Designing a nanobody against a Barstar family protein

The target is a Barstar family protein from Mycobacteriales, possibly a single domain of it. The site consists mostly of loops, which offer hydrophobic side chains and exposed backbone.

Target sequence: MSALRARLQDTGYVVRDVRAAKMTTVAGVFDEFAAALQFPFYFGENKDAFDECLADLDDFVGLAFGYVVMVRDAELLLAAEPQQRVWFFDAMDCAARVWAARPTPIAFRVVLQGVPARIRQGFSGEDLPTLRLPS

Starting nanobody: QVKLEESGGGLVQAGRSLRLSCAASEHLSSNYHMGWFRQAPGKERESVAVIYGGTGSTSYADSVKGRFTISRDNAKKTLYLQMNSLKPEDTAVYYCAALDLSNPLETSWGQGTQVTVSS

Predicted starting complex, target first:
């Protein structure tokens, strides 16, 4: 974690941590993302508003070469609502596709920490080319 | 890894203009995201203006939009930042950066150039 985060800090990316221990429910996901990614005060705290905010990160956390969300203790993600994990992974993939579909593609990546590698394949479309997660 | 060197900083009065230059050791092609970042005392470094790789579209921080213009001259291997209508809030060290899209975690940074805007 700290080696990867240190490397990311000098890339011109905006890097934000979210804590899966705070995201055991969908409501927790909304709260933690809104705090970490500086969603506006009028954020409606629903899945559609969440998707819209993820597409507007340059307005909230600023202009960058790319955006990275680091999920800490990812085994706890939606642990109280595990049926919602499909929604979360779909939302991250959708956000990545929206950023990639801009006239100039911009990276949006989600890095899971504390989980086996087979789980991470659903987040950024592909494995990150040069990043390695500490187990 | 491309080497970058900024120049053009200095002390200027509010309302005046400066042009920053960033000389690169190799051509700044469509394979790079390129940009200007700044860091004011006691604050984190922030992006100011970016030319994205591929199509070369540009984006600006809201605080500088309409006043600053990023551009590049590929023949001279130089990135520019034209800064008009300068304000005291623009006082910072300005850094040039280039992210090689072939090596997406390998960003090159210049050493920085100080811009100080007096009222």
């Amino acid at each position: 974690m700290s080696a990867l985060r240190a490397r990311l800090q000098d890339t011109g990316y905006v890097v934000r941590d979210v804590r899966a221990a705070k995201m055991t429910t969908v409501a927790g996901v909304f709260d933690e993302f809104a705090a970490a990614l500086q969603f506006p005060f009028y954020f409606g705290e629903n899945k559609d508003a969440f998707d819209e905010c993820l597409a507007d990160l340059d307005d909230f956390v600023g202009l960058a070469f790319g955006y990275v969300v680091m999920v800490r203790d990812a085994e706890l993600l939606l642990a109280a609502e595990p049926q919602q994990r499909v929604w979360f992974f779909d939302a991250m993939d959708c956000a990545a596709r929206v950023w990639a579909a801009r006239p100039t593609p911009i990276a949006f990546r989600v890095v899971l920490q504390g989980v086996p590698a087979r789980i991470r394949q659903g987040f950024s479309g592909e494995d990150l080319p040069t990043l390695r997660l500490p187990s | 890894q491309v080497k970058l060197e900024e120049s053009g900083g200095g002390l200027v009065q509010a309302g005046r203009s400066l042009r920053l230059s960033c000389a690169a050791s190799e051509h700044l092609s469509s394979n790079y995201h390129m940009g200007w970042f700044r860091q004011a005392p006691g604050k984190e470094r922030e992006s100011v203006a970016v030319i994205y790789g591929g199509t070369g579209s540009t984006s600006y921080a809201d605080s500088v939009k309409g006043r600053f213009t990023i551009s590049r001259d590929n023949a001279k291997k130089t990135l520019y930042l034209q800064m008009n209508s300068l304000k005291p809030e623009d006082t910072a060290v300005y850094y040039c950066a280039a992210l090689d899209l072939s090596n997406p975690l390998e960003t090159s940074w210049g050493q920085g150039t100080q811009v100080t805007v007096s009222s």

Numbering runs sequentially along each chain, not by an antibody scheme. At the start, the target's Phe65 sits among the binder's His33, Phe37, Val50, Ala97 and Leu99, while the binder's CDR2 loop meets target Leu63 and Thr104. Nothing here was measured: structures and binding outcomes are all computed.

1. What does the nanobody make of leucine in place of Val50 and aspartate in place of Ser102? It is expected to be a stronger binder, and becomes the reference, the design to beat. In CDR2, the longer Leu50 keeps target Leu63 and Phe65 and also reaches Ala64. That may explain the gain, since CDR3 position 102 makes no lasting contact, but neither mutation is tested alone.

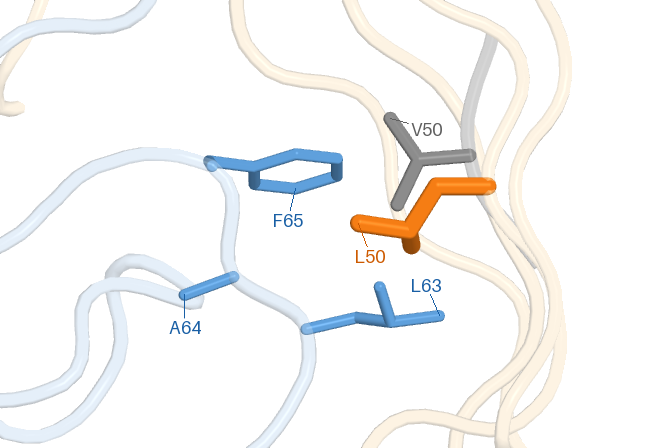
Leucine (orange) in place of Val50 (gray), with target Leu63, Ala64 and Phe65 (blue). In every panel, a dashed line is a polar contact in that particular model; the description keeps to bonds found in a majority of the models.

2. What about asparagine in place of His33 and threonine in place of Ser57? The pair is expected to hurt. In CDR1, Asn33 still rests against target Phe65, but CDR2 position 57 loses its hydrogen bond to target Thr104, a possible cause.

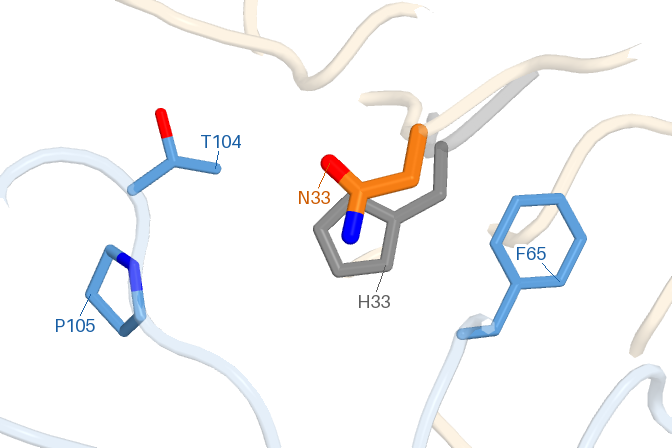
Asparagine in place of His33, with target Phe65, Thr104 and Pro105.

3. How do isoleucine in place of Met34, valine in place of Leu101 and histidine in place of Thr107 fare? A far weaker binder is expected, with no reliable pose. Of the original residues, only CDR3's Thr107 engages the target appreciably, hydrogen-bonding to its Thr11 backbone; a bulkier histidine may not manage that.

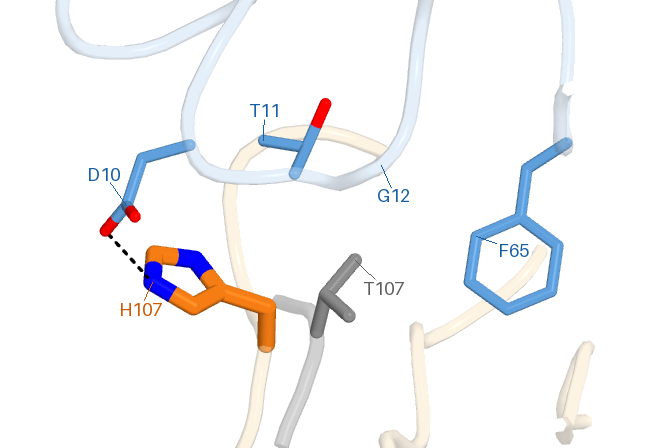
Histidine in place of Thr107, with target Asp10, Thr11, Gly12 and Phe65.

4. Suppose histidine in place of Thr107 comes with glutamine in place of Gly35 and tyrosine in place of Leu50? This is expected to hurt badly. Binder Gly35 and Leu50 both border target Phe65, so enlarging them together may crowd it, though the new pose is uncertain.

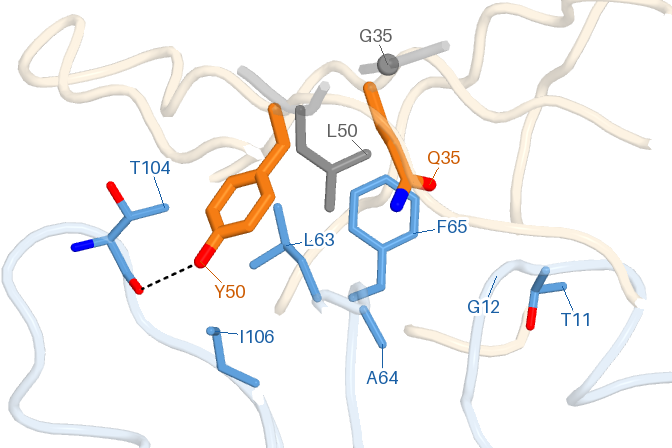
Tyrosine in place of Leu50 and glutamine in place of Gly35, with target Leu63, Ala64 and Phe65.

5. What happens in CDR2 with serine in place of Tyr52 and alanine in place of Gly53? Predicted binding is about unchanged, so the reference stays. The small serine keeps target Thr104 but gives up Ile106 and the hydrogen bond to Ala64's backbone. Rearranged bonds from binder Ser57 and Ser59 to target Thr104 may compensate.

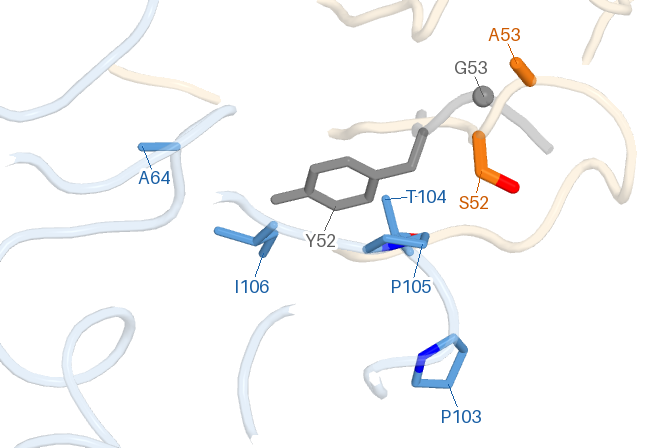
Serine in place of Tyr52 and alanine in place of Gly53, with target Ala64, Thr104 and Ile106.

6. And tryptophan in place of Tyr52, isoleucine in place of Thr55 and tyrosine in place of Ser57? The expected result is a weaker binder. Its placement is unclear, but the small hydroxyl side chains that bonded to target Thr104 are gone, and bulkier ones may fit poorly.

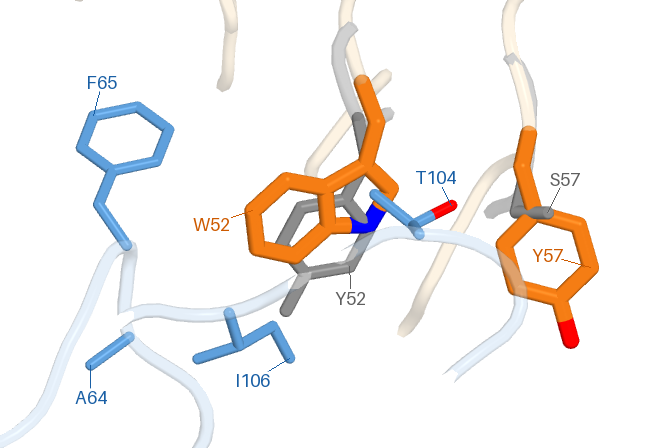
Tryptophan in place of Tyr52 and tyrosine in place of Ser57, with target Ala64, Thr104 and Ile106.

7. What follows from lysine in place of Tyr52, glycine in place of Ser57 and aspartate in place of Thr107? Together they are expected to hurt greatly, leaving no dependable pose. The old side chains hydrogen-bonded to target Ala64, Thr104 and Thr11, respectively; losing them while bringing charges into the interface could be costly.

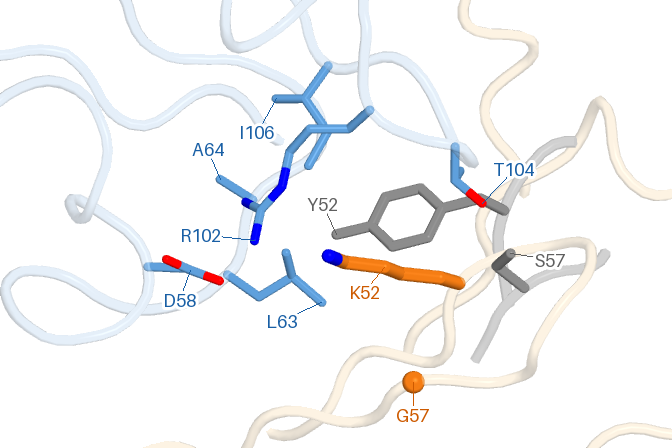
Lysine in place of Tyr52 and glycine in place of Ser57, with target Ala64, Thr104 and Ile106.

8. How about alanine in place of Ser57 and threonine in place of Pro104? This binder is expected to be weaker, and its position is unresolved. Alanine lacks the hydroxyl that bonded to target Thr104, while the rigid proline may have held CDR3's backbone ready to bond with target Tyr13.

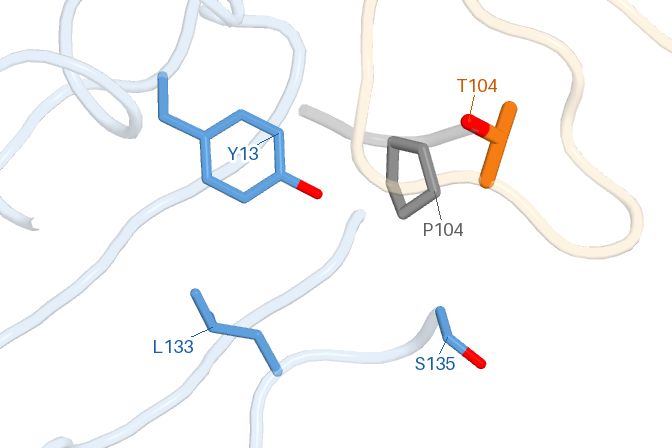
Threonine in place of Pro104, with target Tyr13, Leu133 and Ser135.

9. Where do leucine in place of Gly35 and lysine in place of Leu101 lead? They are expected to make a much weaker binder. Gly35 only grazes target Phe65, Leu101 has no steady partner and the variant cannot be placed reliably, so contacts leave this unexplained.

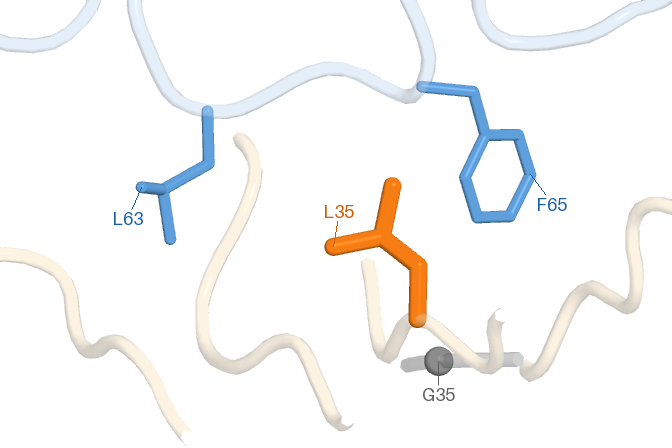
Leucine in place of Gly35, with target Leu63 and Phe65.

10. What of tryptophan in place of both Tyr52 and Leu105, with isoleucine in place of Leu99? These mutations are expected to hurt severely. In CDR3, Leu99 lay against target Tyr13 and Phe65, and Leu105 against target Leu131. No clear pose emerges, but the replacements are hydrophobic too, suggesting that shape matters.

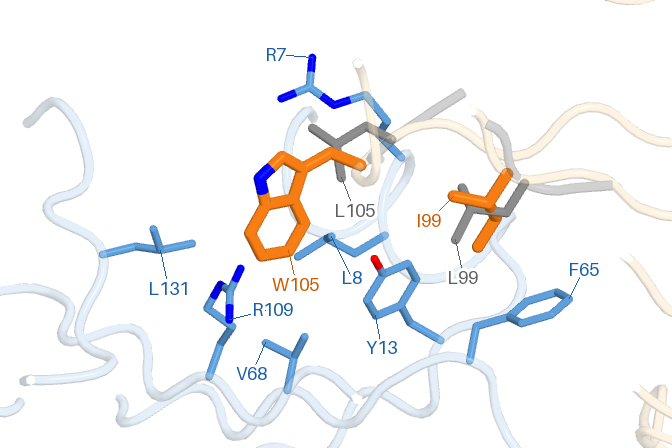
Tryptophan in place of Leu105 and isoleucine in place of Leu99, with target Tyr13, Phe65 and Leu131.

11. How does alanine in place of Gly35 combine with leucine in place of Tyr52? A weaker binder is expected, its pose uncertain. Leucine cannot reproduce tyrosine's hydrogen bond to target Ala64, but round 5 tolerated that loss, so the explanation is incomplete.

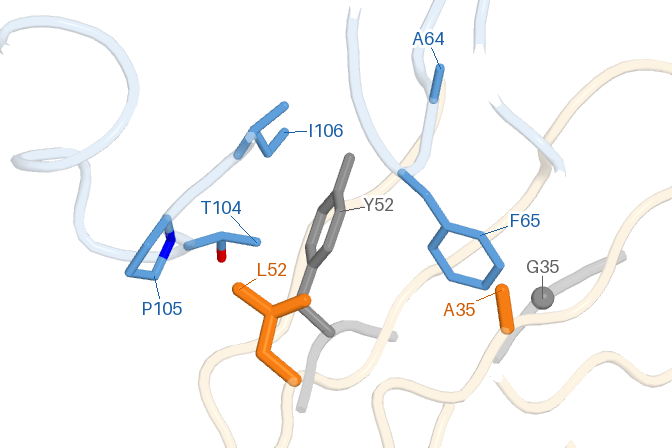
Leucine in place of Tyr52 and alanine in place of Gly35, with target Ala64, Phe65 and Thr104.

12. What if leucine in place of Gly53 joins asparagine in place of His33 and threonine in place of Ser57? This is expected to be a far stronger binder, and becomes the reference. Asn33 keeps target Phe65 and bonds to the backbone of target Pro105, while position 57 switches from target Thr104 to the Pro103 backbone. Bonds to target Leu63 and Ala64 disappear. Only Leu53 separates this design from round 2, so it makes the difference in this combination. Having no steady target contact, it may work by reshaping CDR2 as a flexible glycine goes.

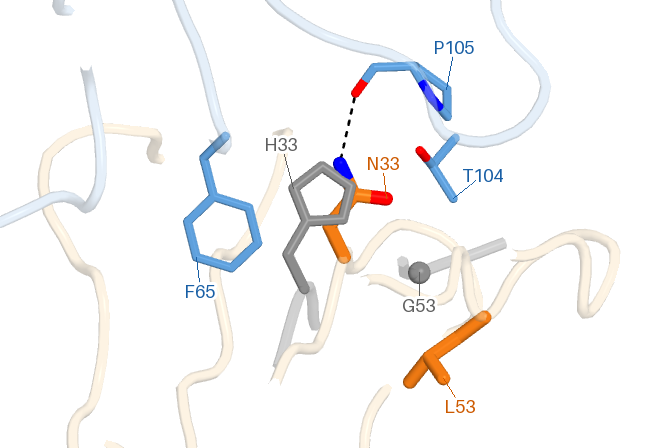
Asparagine in place of His33 and leucine in place of Gly53, with target Phe65, Thr104 and Pro105.

13. What comes of tyrosine in place of Leu50, phenylalanine in place of Leu99 and aspartate in place of Pro104? The set is expected to hurt. Both rings keep target Phe65 and find extra contacts, and Asp104 forms salt bridges with target Arg109 and Arg132. However, binder Thr57 loses its bond to target Pro103. That, or the cost of stripping water from charges, may outweigh the gains.

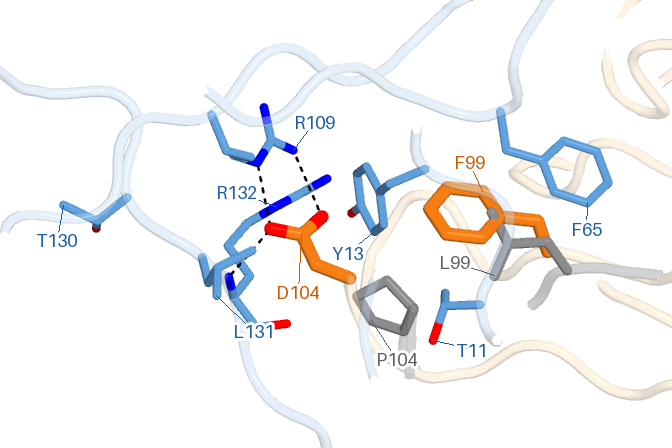
Aspartate in place of Pro104 and phenylalanine in place of Leu99, with target Tyr13, Phe65, Arg109 and Arg132.

14. And aspartate in place of Tyr52 with phenylalanine in place of Leu99? The binder is expected to be far weaker, without a trustworthy pose. Tyr52 lay against target Thr104 and Pro105, where a charge may be unwelcome, though the mutation beside target Phe65 could contribute.

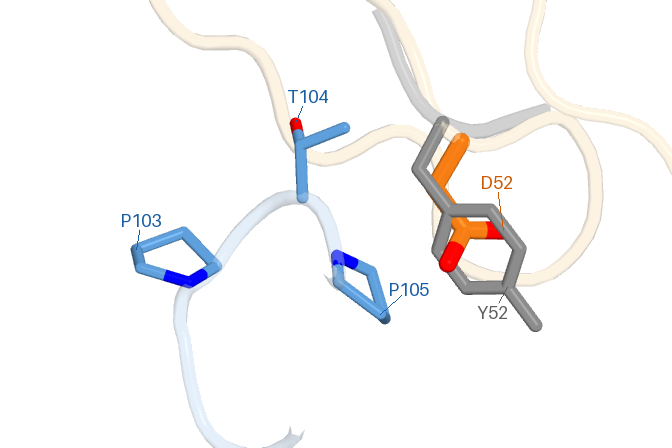
Aspartate in place of Tyr52, with target Pro103, Thr104 and Pro105.

15. How do tyrosine in place of Gly35, asparagine in place of Ser59 and isoleucine in place of Leu99 compare? Binding is expected to stay about level, and the reference stands. In CDR1, Tyr35 reaches target Phe65 and bonds to the Ala64 backbone. Binder position 59 loses its bond to target Thr104, perhaps offsetting this.

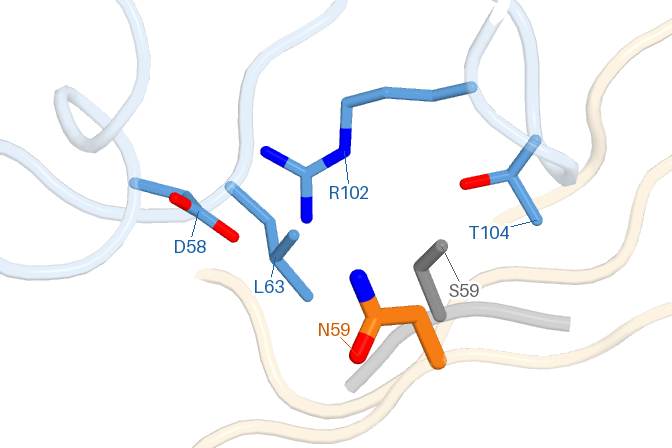
Asparagine in place of Ser59, with target Leu63 and Thr104.

16. What do aspartate in place of Ser59 and valine in place of Leu99 bring? They are expected to hurt. Asp59 trades the bond to target Thr104 for a salt bridge with target Arg102, but sits near target Asp58, which may repel it. The shorter Val99 still touches target Phe65.

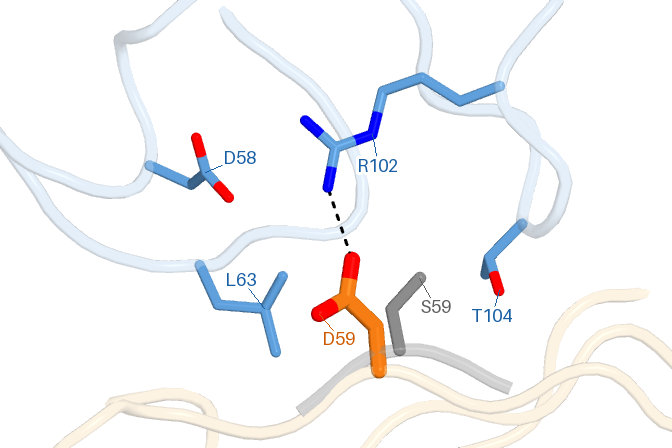
Aspartate in place of Ser59, with target Asp58, Arg102 and Thr104.

17. What about serine in place of Gly35 and threonine in place of Leu99? A much weaker binder is expected. The pose is unresolved, but both positions bordered target Phe65, whose ring probably prefers leucine's hydrocarbon to small polar groups.

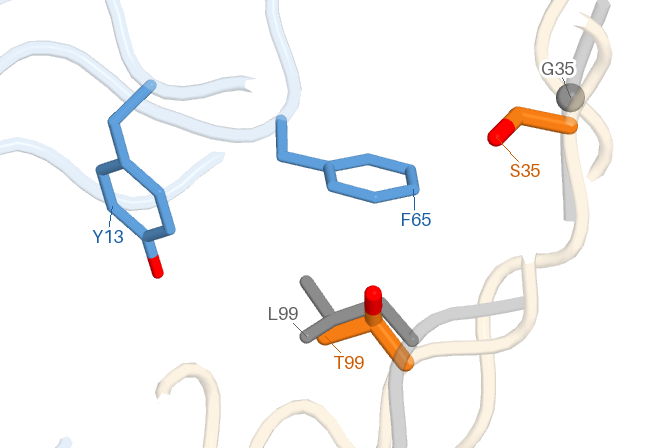
Threonine in place of Leu99 and serine in place of Gly35, with target Tyr13 and Phe65.

18. How does tyrosine in place of Gly35 fare with methionine in place of Thr55? The pair is expected to help, and is kept. Where glycine hardly reached the target, Tyr35 covers its Ala64 and Phe65 and bonds to the Ala64 backbone, while binder Leu50 moves from target Phe65 to Ile106. Met55 has no steady contact, so tyrosine is the likelier contributor, though it is never isolated.

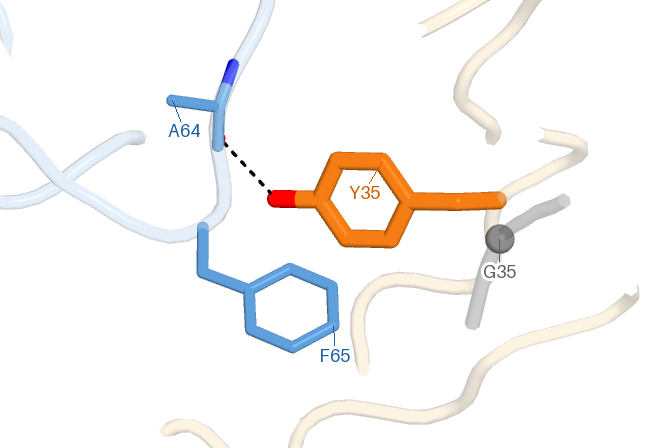
Tyrosine in place of Gly35, with target Ala64 and Phe65.

Round 18 gives the best design, expected to be a far stronger binder than the start. It carries Asn33, Tyr35, Leu50, Leu53, Met55, Thr57 and Asp102.

Final nanobody: QVKLEESGGGLVQAGRSLRLSCAASEHLSSNYNMYWFRQAPGKERESVALIYLGMGTTSYADSVKGRFTISRDNAKKTLYLQMNSLKPEDTAVYYCAALDLDNPLETSWGQGTQVTVSS

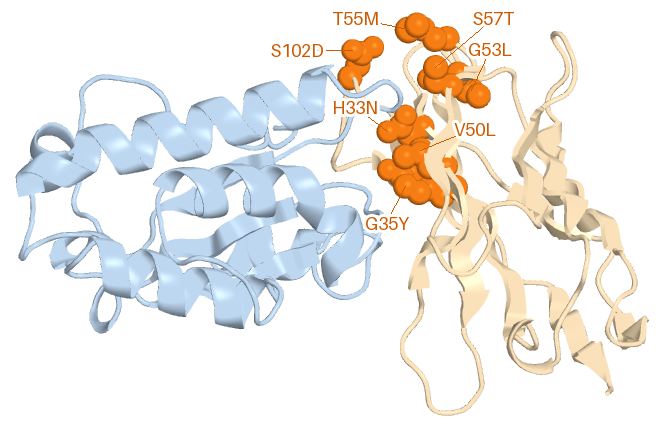
The final complex, with the target pale blue, the binder pale orange and the mutated side chains as orange spheres.

The predictions favor a hydrophobic cradle for target Phe65, built around binder Tyr35, Phe37, Ala97, Leu99, Thr107 and Trp109. They also favor neutral hydrogen-bonding side chains facing the target's loops: binder Asn33, Tyr35, Ser47 and Thr57 meet the backbones of target Pro105, Ala64, Leu63 and Pro103, respectively. Binder Leu50 and Tyr52 cover target Thr104, Ser59 bonds to it, and Asn33 and Thr57 are favored only together with Leu53.

Although mutations always came in groups, the predictions suggest avoiding charge at binder positions 52 and 59, a polar residue at 99, and replacement of Pro104 or Thr107. At binder position 35, tyrosine is the only replacement tried that appears without a predicted loss.